The site on this DUF1320 domain-containing protein from Rhodobacterales poses a mixed chemical problem. Its helices present a greasy patch of leucine and phenylalanine alongside polar groups and charges of both signs. A nanobody must cover the patch while finding partners for any polar atoms it shields from water.

Target sequence: MDYTSQQELETRYGRRLLVDLTDRSDEPTGVIDAAIVSAAITSAQALVDGFLANHYALPLAEVPDLVAKVTRALVIYELHIYDAPEKIAAEEKKARETLKGIGEGKIRLPIAGVEPAEKPENDVRFTKRERPMSADSMKSYI

Starting nanobody: QVQLQESGGGLVQAGGSLRLSCAASGSSSSIYFWGWYRQAPGKQREFVAISYREIETPAGSVKGRFTISRDNAKNTVYLQMNSLEPEDTAVYYCNVGSFSSAYWGQGTQVTVSA

In silico complex, binder last:
């Protein structure tokens, strides 16, 4: 599932900017290179998935607005192969702070009933299980 | 096109340590994130750790035991795995993103014996 689209990027940042960022050949076409945009979306989604996977089952059943916003900020920043404008760089900084918060569980997404089945990060039983496995106990039971 | 070379897997006793490496080579593509995933037999691939710019985030299940790091000069990411347990047994995969695509390594086997 895609977290954003070329159309959403056009709406947010303008078609002309996307042409300027993606029409990179020696013979400019004057149109957005959809393959470059698609590759950037794919790469940004893989990054976002890395931070979601700690707390959420993937693929997502639906895309929260925050996830789409973060993904768009990452994509547009990635498309700047030279220095990005200060506003674009600031949006990327906010996006990666948001990703960190999601990965650490400090930011909760509004996705009812979706959690990774095998990753209860707040399951202290995993840590406490190690206590019953002391060296003396292991010799007794293994 | 980016090519990934994973190494450092093997057999280790419980409580032991391993360091996995994943070196990226090929065209001069810019790597902008690095990740580690693992897949145990009969299970889905699961997240282990990610490195993106200044952010390094381990999965909760390995926090405090596993550390992701990288050497940009060598275009290499590492996973330092300490206090290994039999449940860490899996094939470990490097995952990297460039501005043109995302790539997966072939995987390296880690086996932790009781």
């Amino acid at each position: 599932m895609d977290y954003t689209s070329q159309q959403e990027l056009e709406t947010r940042y303008g078609r002309r900017l996307l042409v300027d960022l993606t029409d990179r050949s020696d013979e400019p076409t004057g149109v957005i290179d959809a393959a470059i945009v698609s590759a950037a979306i794919t790469s940004a989604q893989a990054l976002v998935d890395g931070f979601l996977a700690n707390h959420y089952a993937l693929p997502l059943a639906e895309v929260p607005d925050l996830v789409a916003k973060v993904t768009r900020a990452l994509v547009i920043y990635e498309l700047h192969i030279y220095d990005a404008p200060e506003k674009i760089a600031a949006e990327e900084k906010k996006a990666r702070e948001t990703l960190k918060g999601i990965g650490e569980g400090k930011i909760r997404l509004p996705i009812a009933g979706v959690e990774p089945a095998e990753k209860p990060e707040n399951d202290v039983r995993f840590t406490k299980r190690e206590r019953p496995m002391s060296a003396d106990s292991m010799k007794s039971y293994i | 096109q980016v090519q990934l070379q994973e190494s450092g897997g093997g057999l280790v006793q419980a409580g032991g340590s391993l360091r996995l490496s994943c070196a990226a080579s090929g065209s001069s593509s810019s790597i902008y994130f690095w990740g580690w995933y693992r897949q145990a037999p009969g299970k889905q691939r699961e997240f282990v750790a990610i490195s993106y710019r200044e952010i390094e985030t381990p999965a909760g299940s390995v926090k405090g035991r596993f550390t992701i790091s990288r050497d940009n000069a060598k275009n290499t990411v590492y996973l330092q795995m300490n206090s290994l347990e039999p449940e860490d047994t899996a094939v470990y995969y490097c995952n990297v993103g460039s501005f043109s695509s995302a790539y997966w390594g072939q995987g390296t086997q880690v086996t932790v014996s009781a």

All structures and outcomes here are computed predictions, judged at the interface rather than measured. Residues are numbered sequentially along each chain, not by an antibody scheme. Each mutant is made from and compared with the current lead, initially the starting nanobody.

## Mutant 1: F33W and R53E

Would F33W in CDR1 and R53E in CDR2 tighten or loosen the grip on the target?

Result: Loosen it, by prediction. Binder Arg53 hydrogen-bonds to target Tyr77 and forms a salt bridge with target Glu92. Glu53 gives up both and pairs with target Arg96 in a different pose. Binder Trp33 gains a hydrogen bond to target Ser43 but loses the phenylalanine's contact with target Leu47. The charge reversal is a plausible cause, though the two mutations are not separated.

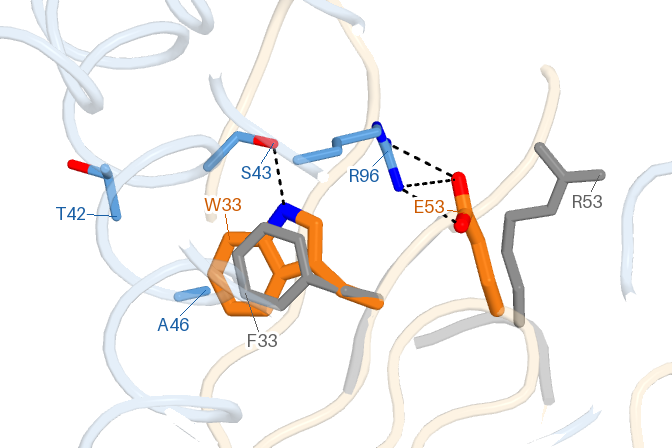
F33W and R53E near target Thr42, Ser43, Ala46 and Arg96, with the old binder laid onto the new pose, old side chains gray, new ones orange and target residues blue. Here and below, any dashes link polar atoms that lie close in one sampled model; the text goes by what most predictions agree on, which may be fewer bonds.

## Mutant 2: F33R and G97R

What consequence do F33R and the CDR3 mutation G97R have for binding?

Result: Predicted binding becomes much weaker. Binder Phe33 rests on target Ala46 and Leu47, while binder Gly97 only grazes target Ser43. The mutant cannot be placed reliably, so its contacts are unknown. Two long, charged side chains may fit poorly beside this nonpolar surface.

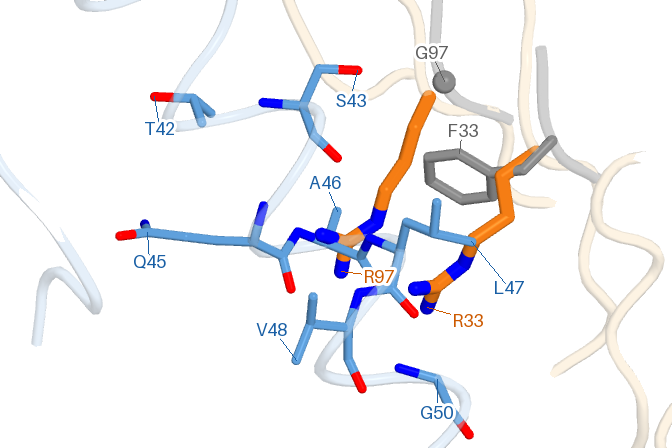
F33R and G97R laid onto the earlier pose, near target Ser43, Ala46 and Leu47.

## Mutant 3: I55F

Is binding lost with I55F in CDR2?

Result: Yes, predicted binding declines sharply. Binder Ile55 nestles against target Phe51, Arg96 and Lys100, and no dependable pose emerges with phenylalanine. Both side chains are hydrophobic, which suggests that the broad, rigid ring is the wrong shape.

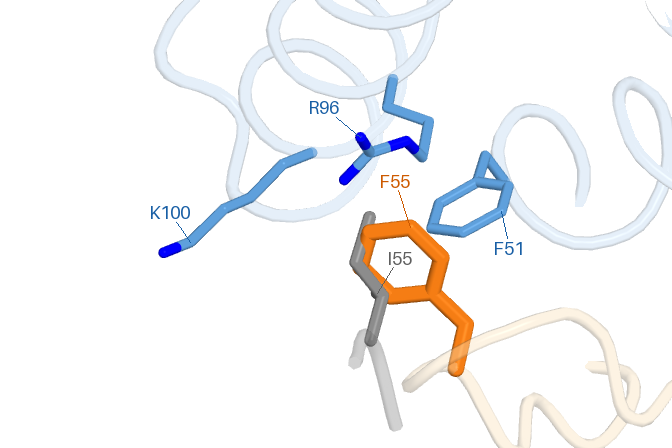
I55F beside target Phe51, Arg96 and Lys100.

## Mutant 4: Y32K and Y52F

Would Y32K in CDR1 and Y52F in CDR2 tighten or loosen the grip?

Result: Loosen it greatly, as modelled. Binder Tyr32 lies against target Ser43, Leu47 and Glu78. Binder Tyr52 covers target Leu47, Phe51 and Leu74 and hydrogen-bonds to target Glu92. The mutant's pose is uncertain, but phenylalanine lacks the hydroxyl for that bond, and lysine brings charge toward the greasy patch. Either could hurt.

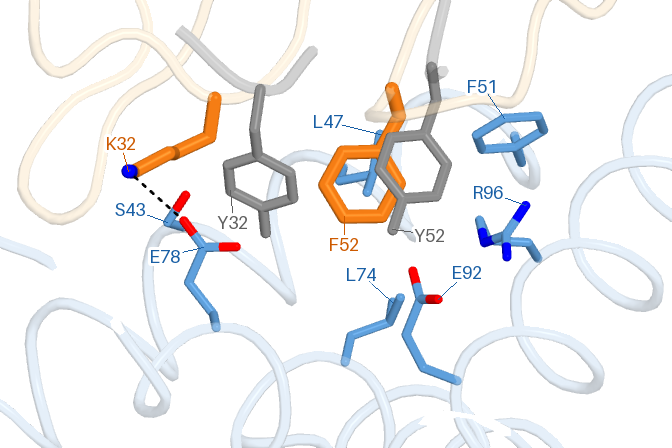
Y52F and Y32K among target Leu47, Phe51, Glu78 and Glu92.

## Mutant 5: Y32S and E54D

What do Y32S and the CDR2 mutation E54D do to binding?

Result: It is predicted to weaken. The pose shifts, and binder Ser32 merely brushes target Glu78, giving up the tyrosine's packing. Binder Asp54 keeps the salt bridge to target Arg96 but no longer lies against it. Shortening either side chain may cost useful contact.

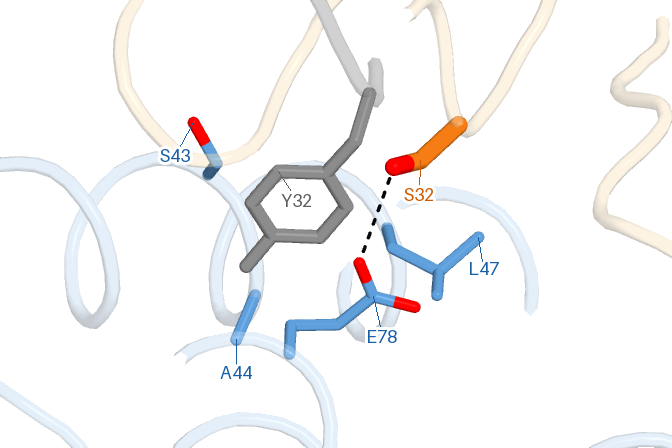
Y32S near target Ser43, Ala44, Leu47 and Glu78.

## Mutant 6: P58E and S100A

Is binding lost with P58E in CDR2 and S100A in CDR3?

Result: No, predicted binding improves, and this becomes the current lead. Binder Pro58 scarcely reaches target Asn54, whereas Glu58 hydrogen-bonds to it through the backbone, perhaps because removing proline frees the main chain. Binder Ala100, like the serine, only grazes target Ala39. Elsewhere, binder Ile55 gains contact with target Leu99, and binder Arg53 loses packing against target Glu92. Neither mutation can be credited alone.

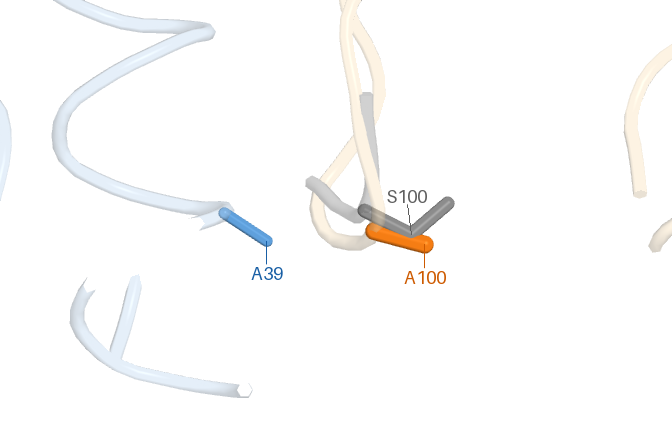
S100A beside target Ala39.

## Mutant 7: T57N

Would T57N in CDR2 tighten or loosen the grip?

Result: Tighten it greatly, by prediction, so T57N joins the current lead. Binder Thr57 simply rests on target Phe51. Asn57 keeps that contact and adds hydrogen bonds to target Asn54 and the backbone of target Gly50. An amide both donates and accepts hydrogen bonds, which probably suits this polar rim.

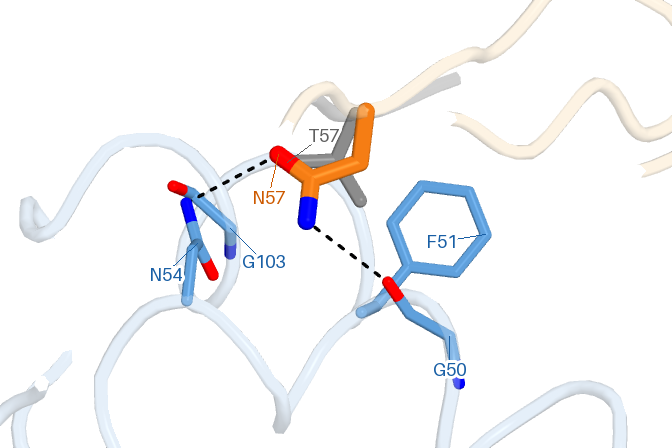
T57N near target Gly50, Phe51, Asn54 and Gly103, with the old binder laid onto the new pose.

## Mutant 8: Y32F

What consequence does Y32F have for binding?

Result: Essentially none is predicted, and the lead keeps Tyr32. Despite a shifted pose, the ring still meets target Ser43, Leu47 and Glu78, and adds target Ala44. The hydroxyl appears dispensable.

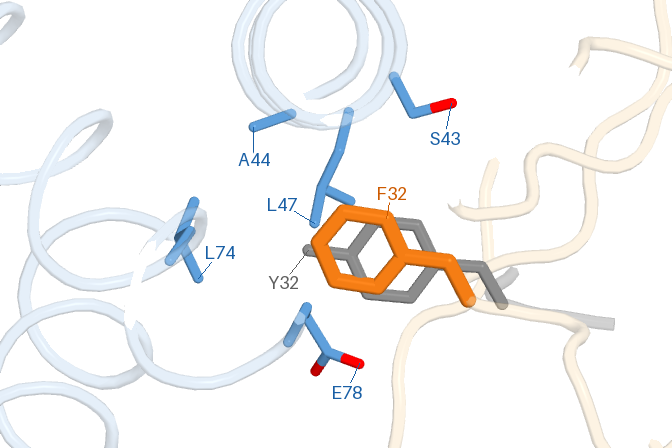
Y32F among target Ser43, Ala44, Leu47 and Glu78.

## Mutant 9: E54Q and N57I

Is binding lost with E54Q and N57I?

Result: Yes, computed binding falls steeply. Neutral binder Gln54 loses the salt bridge to target Arg96 and finds no lasting partner. Binder Ile57 touches target Phe51, Gly103 and Glu104 but cannot make the asparagine's hydrogen bonds. As the pose shifts, binder Arg53 also loses its bond to target Tyr77. Nonpolar contact apparently cannot replace these polar links.

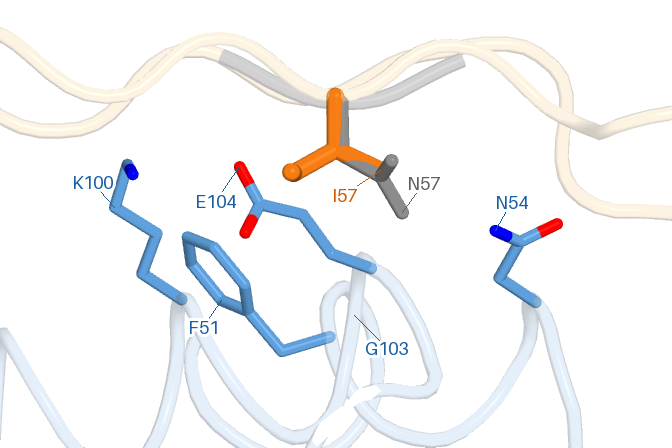
N57I near target Phe51, Asn54, Gly103 and Glu104, with the old binder laid onto the new pose.

## Mutant 10: I55E

Would I55E tighten or loosen the grip?

Result: Loosen it greatly, as modelled. Binder Glu55 still meets target Phe51 and Lys100 but loses target Arg96 and Leu99. The pose shifts, and binder Tyr32 and Ser98 lose their contacts with target Ser43. Despite the positive charges nearby, this spot seems to favor hydrocarbon, likely because stripping water from a carboxylate is costly.

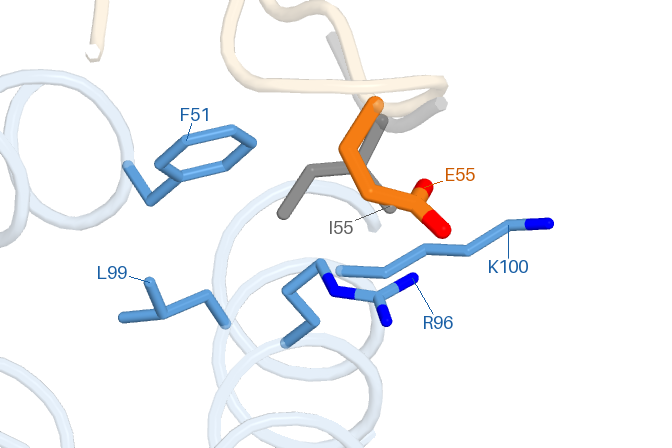
I55E beside target Phe51, Arg96, Leu99 and Lys100.

## Mutant 11: R53K

How does R53K affect binding?

Result: Predicted binding is about unchanged, and the lead keeps Arg53. In a shifted pose, lysine reproduces the hydrogen bond to target Tyr77 and the salt bridge to target Glu92, still close to the like charge of target Arg96. Either long, positive side chain seems to serve.

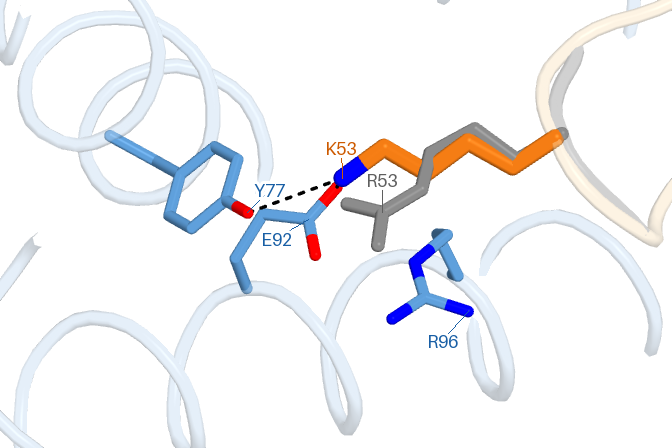
R53K with target Tyr77, Glu92 and Arg96.

## Mutant 12: F33W and E58Y

Is binding lost with F33W and E58Y?

Result: No, a gain is predicted, and both enter the current lead. Binder Trp33 keeps the packing against target Ala46 and Leu47 and adds hydrogen bonding to target Ser43, including its backbone. Binder Tyr58 retains the main-chain bond to target Asn54. The pose shifts, giving binder Phe99 a backbone bond with target Ala40, while binder Tyr32 leaves target Ser43.

The indole's NH group offers a plausible explanation, though Tyr58 may contribute. Since Trp33 is accommodated here, R53E looks the likelier cause of the decline in mutant 1.

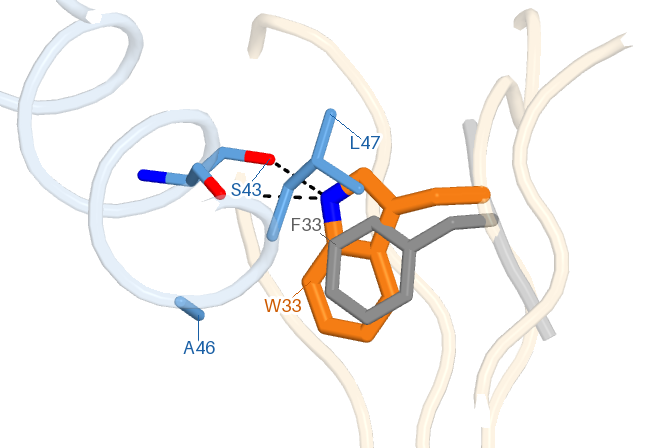
F33W beside target Ser43, Ala46 and Leu47.

## Mutant 13: Y32N and E56T

Would Y32N and the CDR2 mutation E56T tighten or loosen the grip?

Result: Neither, the prediction suggests, so the lead stands. Binder Asn32 gives up target Leu47 and a bond to the backbone of target Ala44, but a new hydrogen bond to target Glu78 may compensate. Binder position 56 only skims target Phe51 with either side chain.

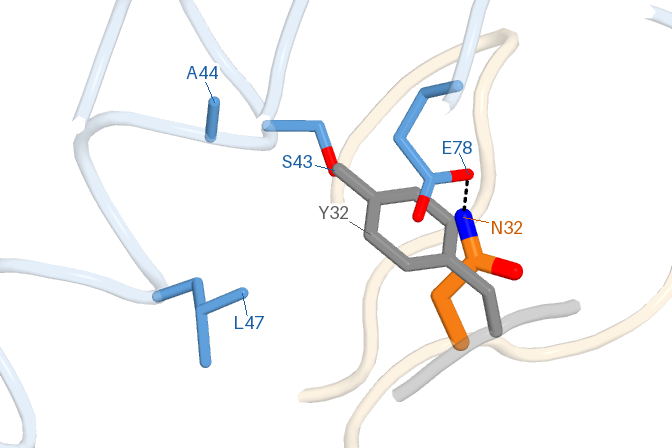
Y32N near target Ser43, Ala44, Leu47 and Glu78.

## Mutant 14: A59E and F99W

What follows for binding from A59E in CDR2 and F99W in CDR3?

Result: Computed binding stays about level, and neither is kept. Binder Trp99 retains target Glu78 and reaches target Arg24, but the shifted pose lacks the binder's backbone bonds to target Ala40 and Asn54. Gains and losses may cancel. Binder position 59 remains at the fringe, near target Asn54.

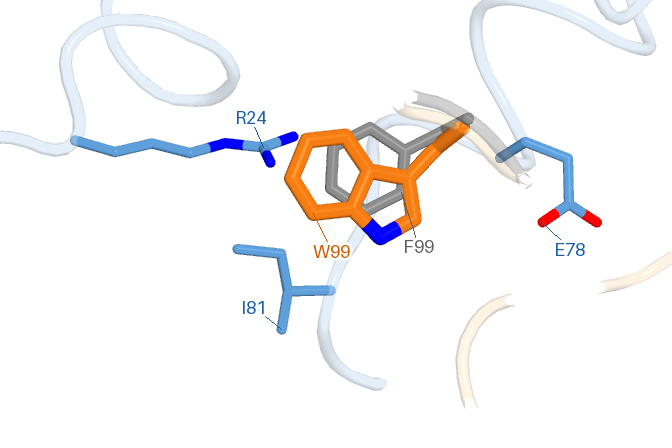
F99W with target Arg24, Glu78 and Ile81.

## Mutant 15: I50Y and N57D

Is binding lost with I50Y and N57D, both in CDR2?

Result: Yes, predicted binding drops sharply. Binder Ile50 fits against target Leu47, Gly50 and Phe51, where tyrosine may be too bulky. Binder Asp57 lacks the amide that donates a bond to the backbone of target Gly50. Without a trustworthy pose, both explanations remain inferences.

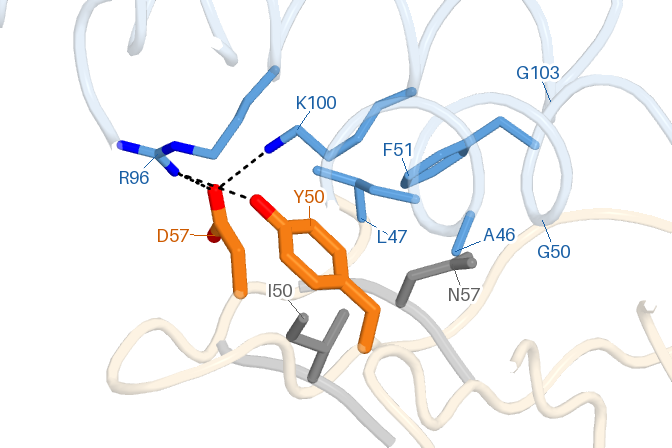
I50Y and N57D near target Leu47, Gly50, Phe51 and Gly103.

## Mutant 16: Y52K and N57D

Would Y52K with N57D tighten or loosen the grip?

Result: Loosen it greatly, by prediction. Again no reliable pose emerges. Lysine replaces the binder ring that covers target Leu47 and Leu74, and aspartate removes the same donor as before. N57D is common to both weakened mutants, but it is never tested alone.

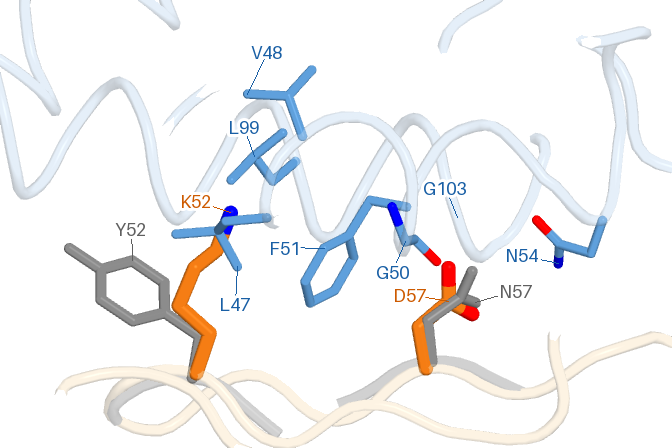
Y52K and N57D laid onto the earlier pose, near target Leu47, Gly50, Phe51 and Asn54.

## Mutant 17: I55M

What consequence does I55M have for binding?

Result: Little or none is expected, and the lead keeps Ile55. In a shifted pose, binder Met55 holds target Phe51, Arg96 and Lys100, though not Leu99. A flexible, nonpolar chain apparently fits where a ring or a charge does not.

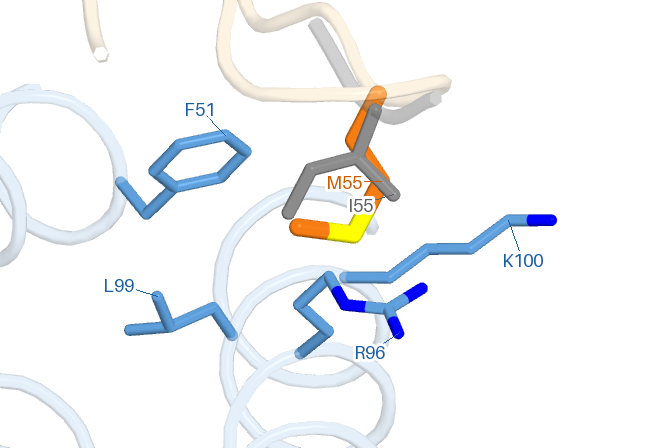
I55M beside target Phe51, Arg96, Leu99 and Lys100.

## What the predictions favor

The best design is mutant 12, which carries F33W, T57N, P58Y and S100A relative to the start. Its interface is modelled with confidence, and its predicted binding is far stronger than the starting nanobody's.

Final sequence: QVQLQESGGGLVQAGGSLRLSCAASGSSSSIYWWGWYRQAPGKQREFVAISYREIENYAGSVKGRFTISRDNAKNTVYLQMNSLEPEDTAVYYCNVGSFASAYWGQGTQVTVSA

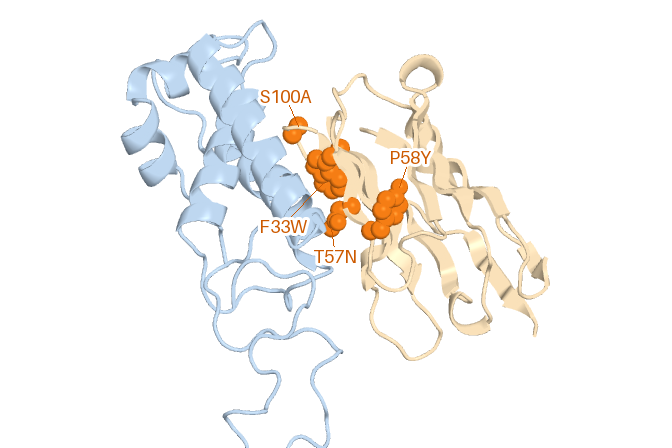
The whole final complex, with the target pale blue, the binder pale orange and side chains that differ from the start as orange spheres.

The predictions favor a hydrophobic core built largely from CDR2. Binder Ile50, Tyr52 and Ile55 cover target Leu47, Phe51, Leu74 and Leu99, with methionine an acceptable alternative at 55. In CDR1, Trp33 extends this cover while hydrogen-bonding to target Ser43.

Around the core, they favor matched polar partners. The clearest gain is binder Asn57, which bonds to target Gly50 and Asn54. Arginine or lysine at binder position 53 serves target Tyr77 and Glu92, and binder Glu54 pairs with target Arg96. Binder position 32 accepts tyrosine, phenylalanine or asparagine, and positions 56, 59 and 99 show some latitude.

They disfavor phenylalanine or glutamate at binder position 55. With less certainty, because these mutations come in pairs, they also advise against extra bulk at binder position 50, positive charge at 32, 33, 52 or 97, serine at 32, charge reversal at 53, shortening or neutralizing Glu54, and giving up the amide at 57.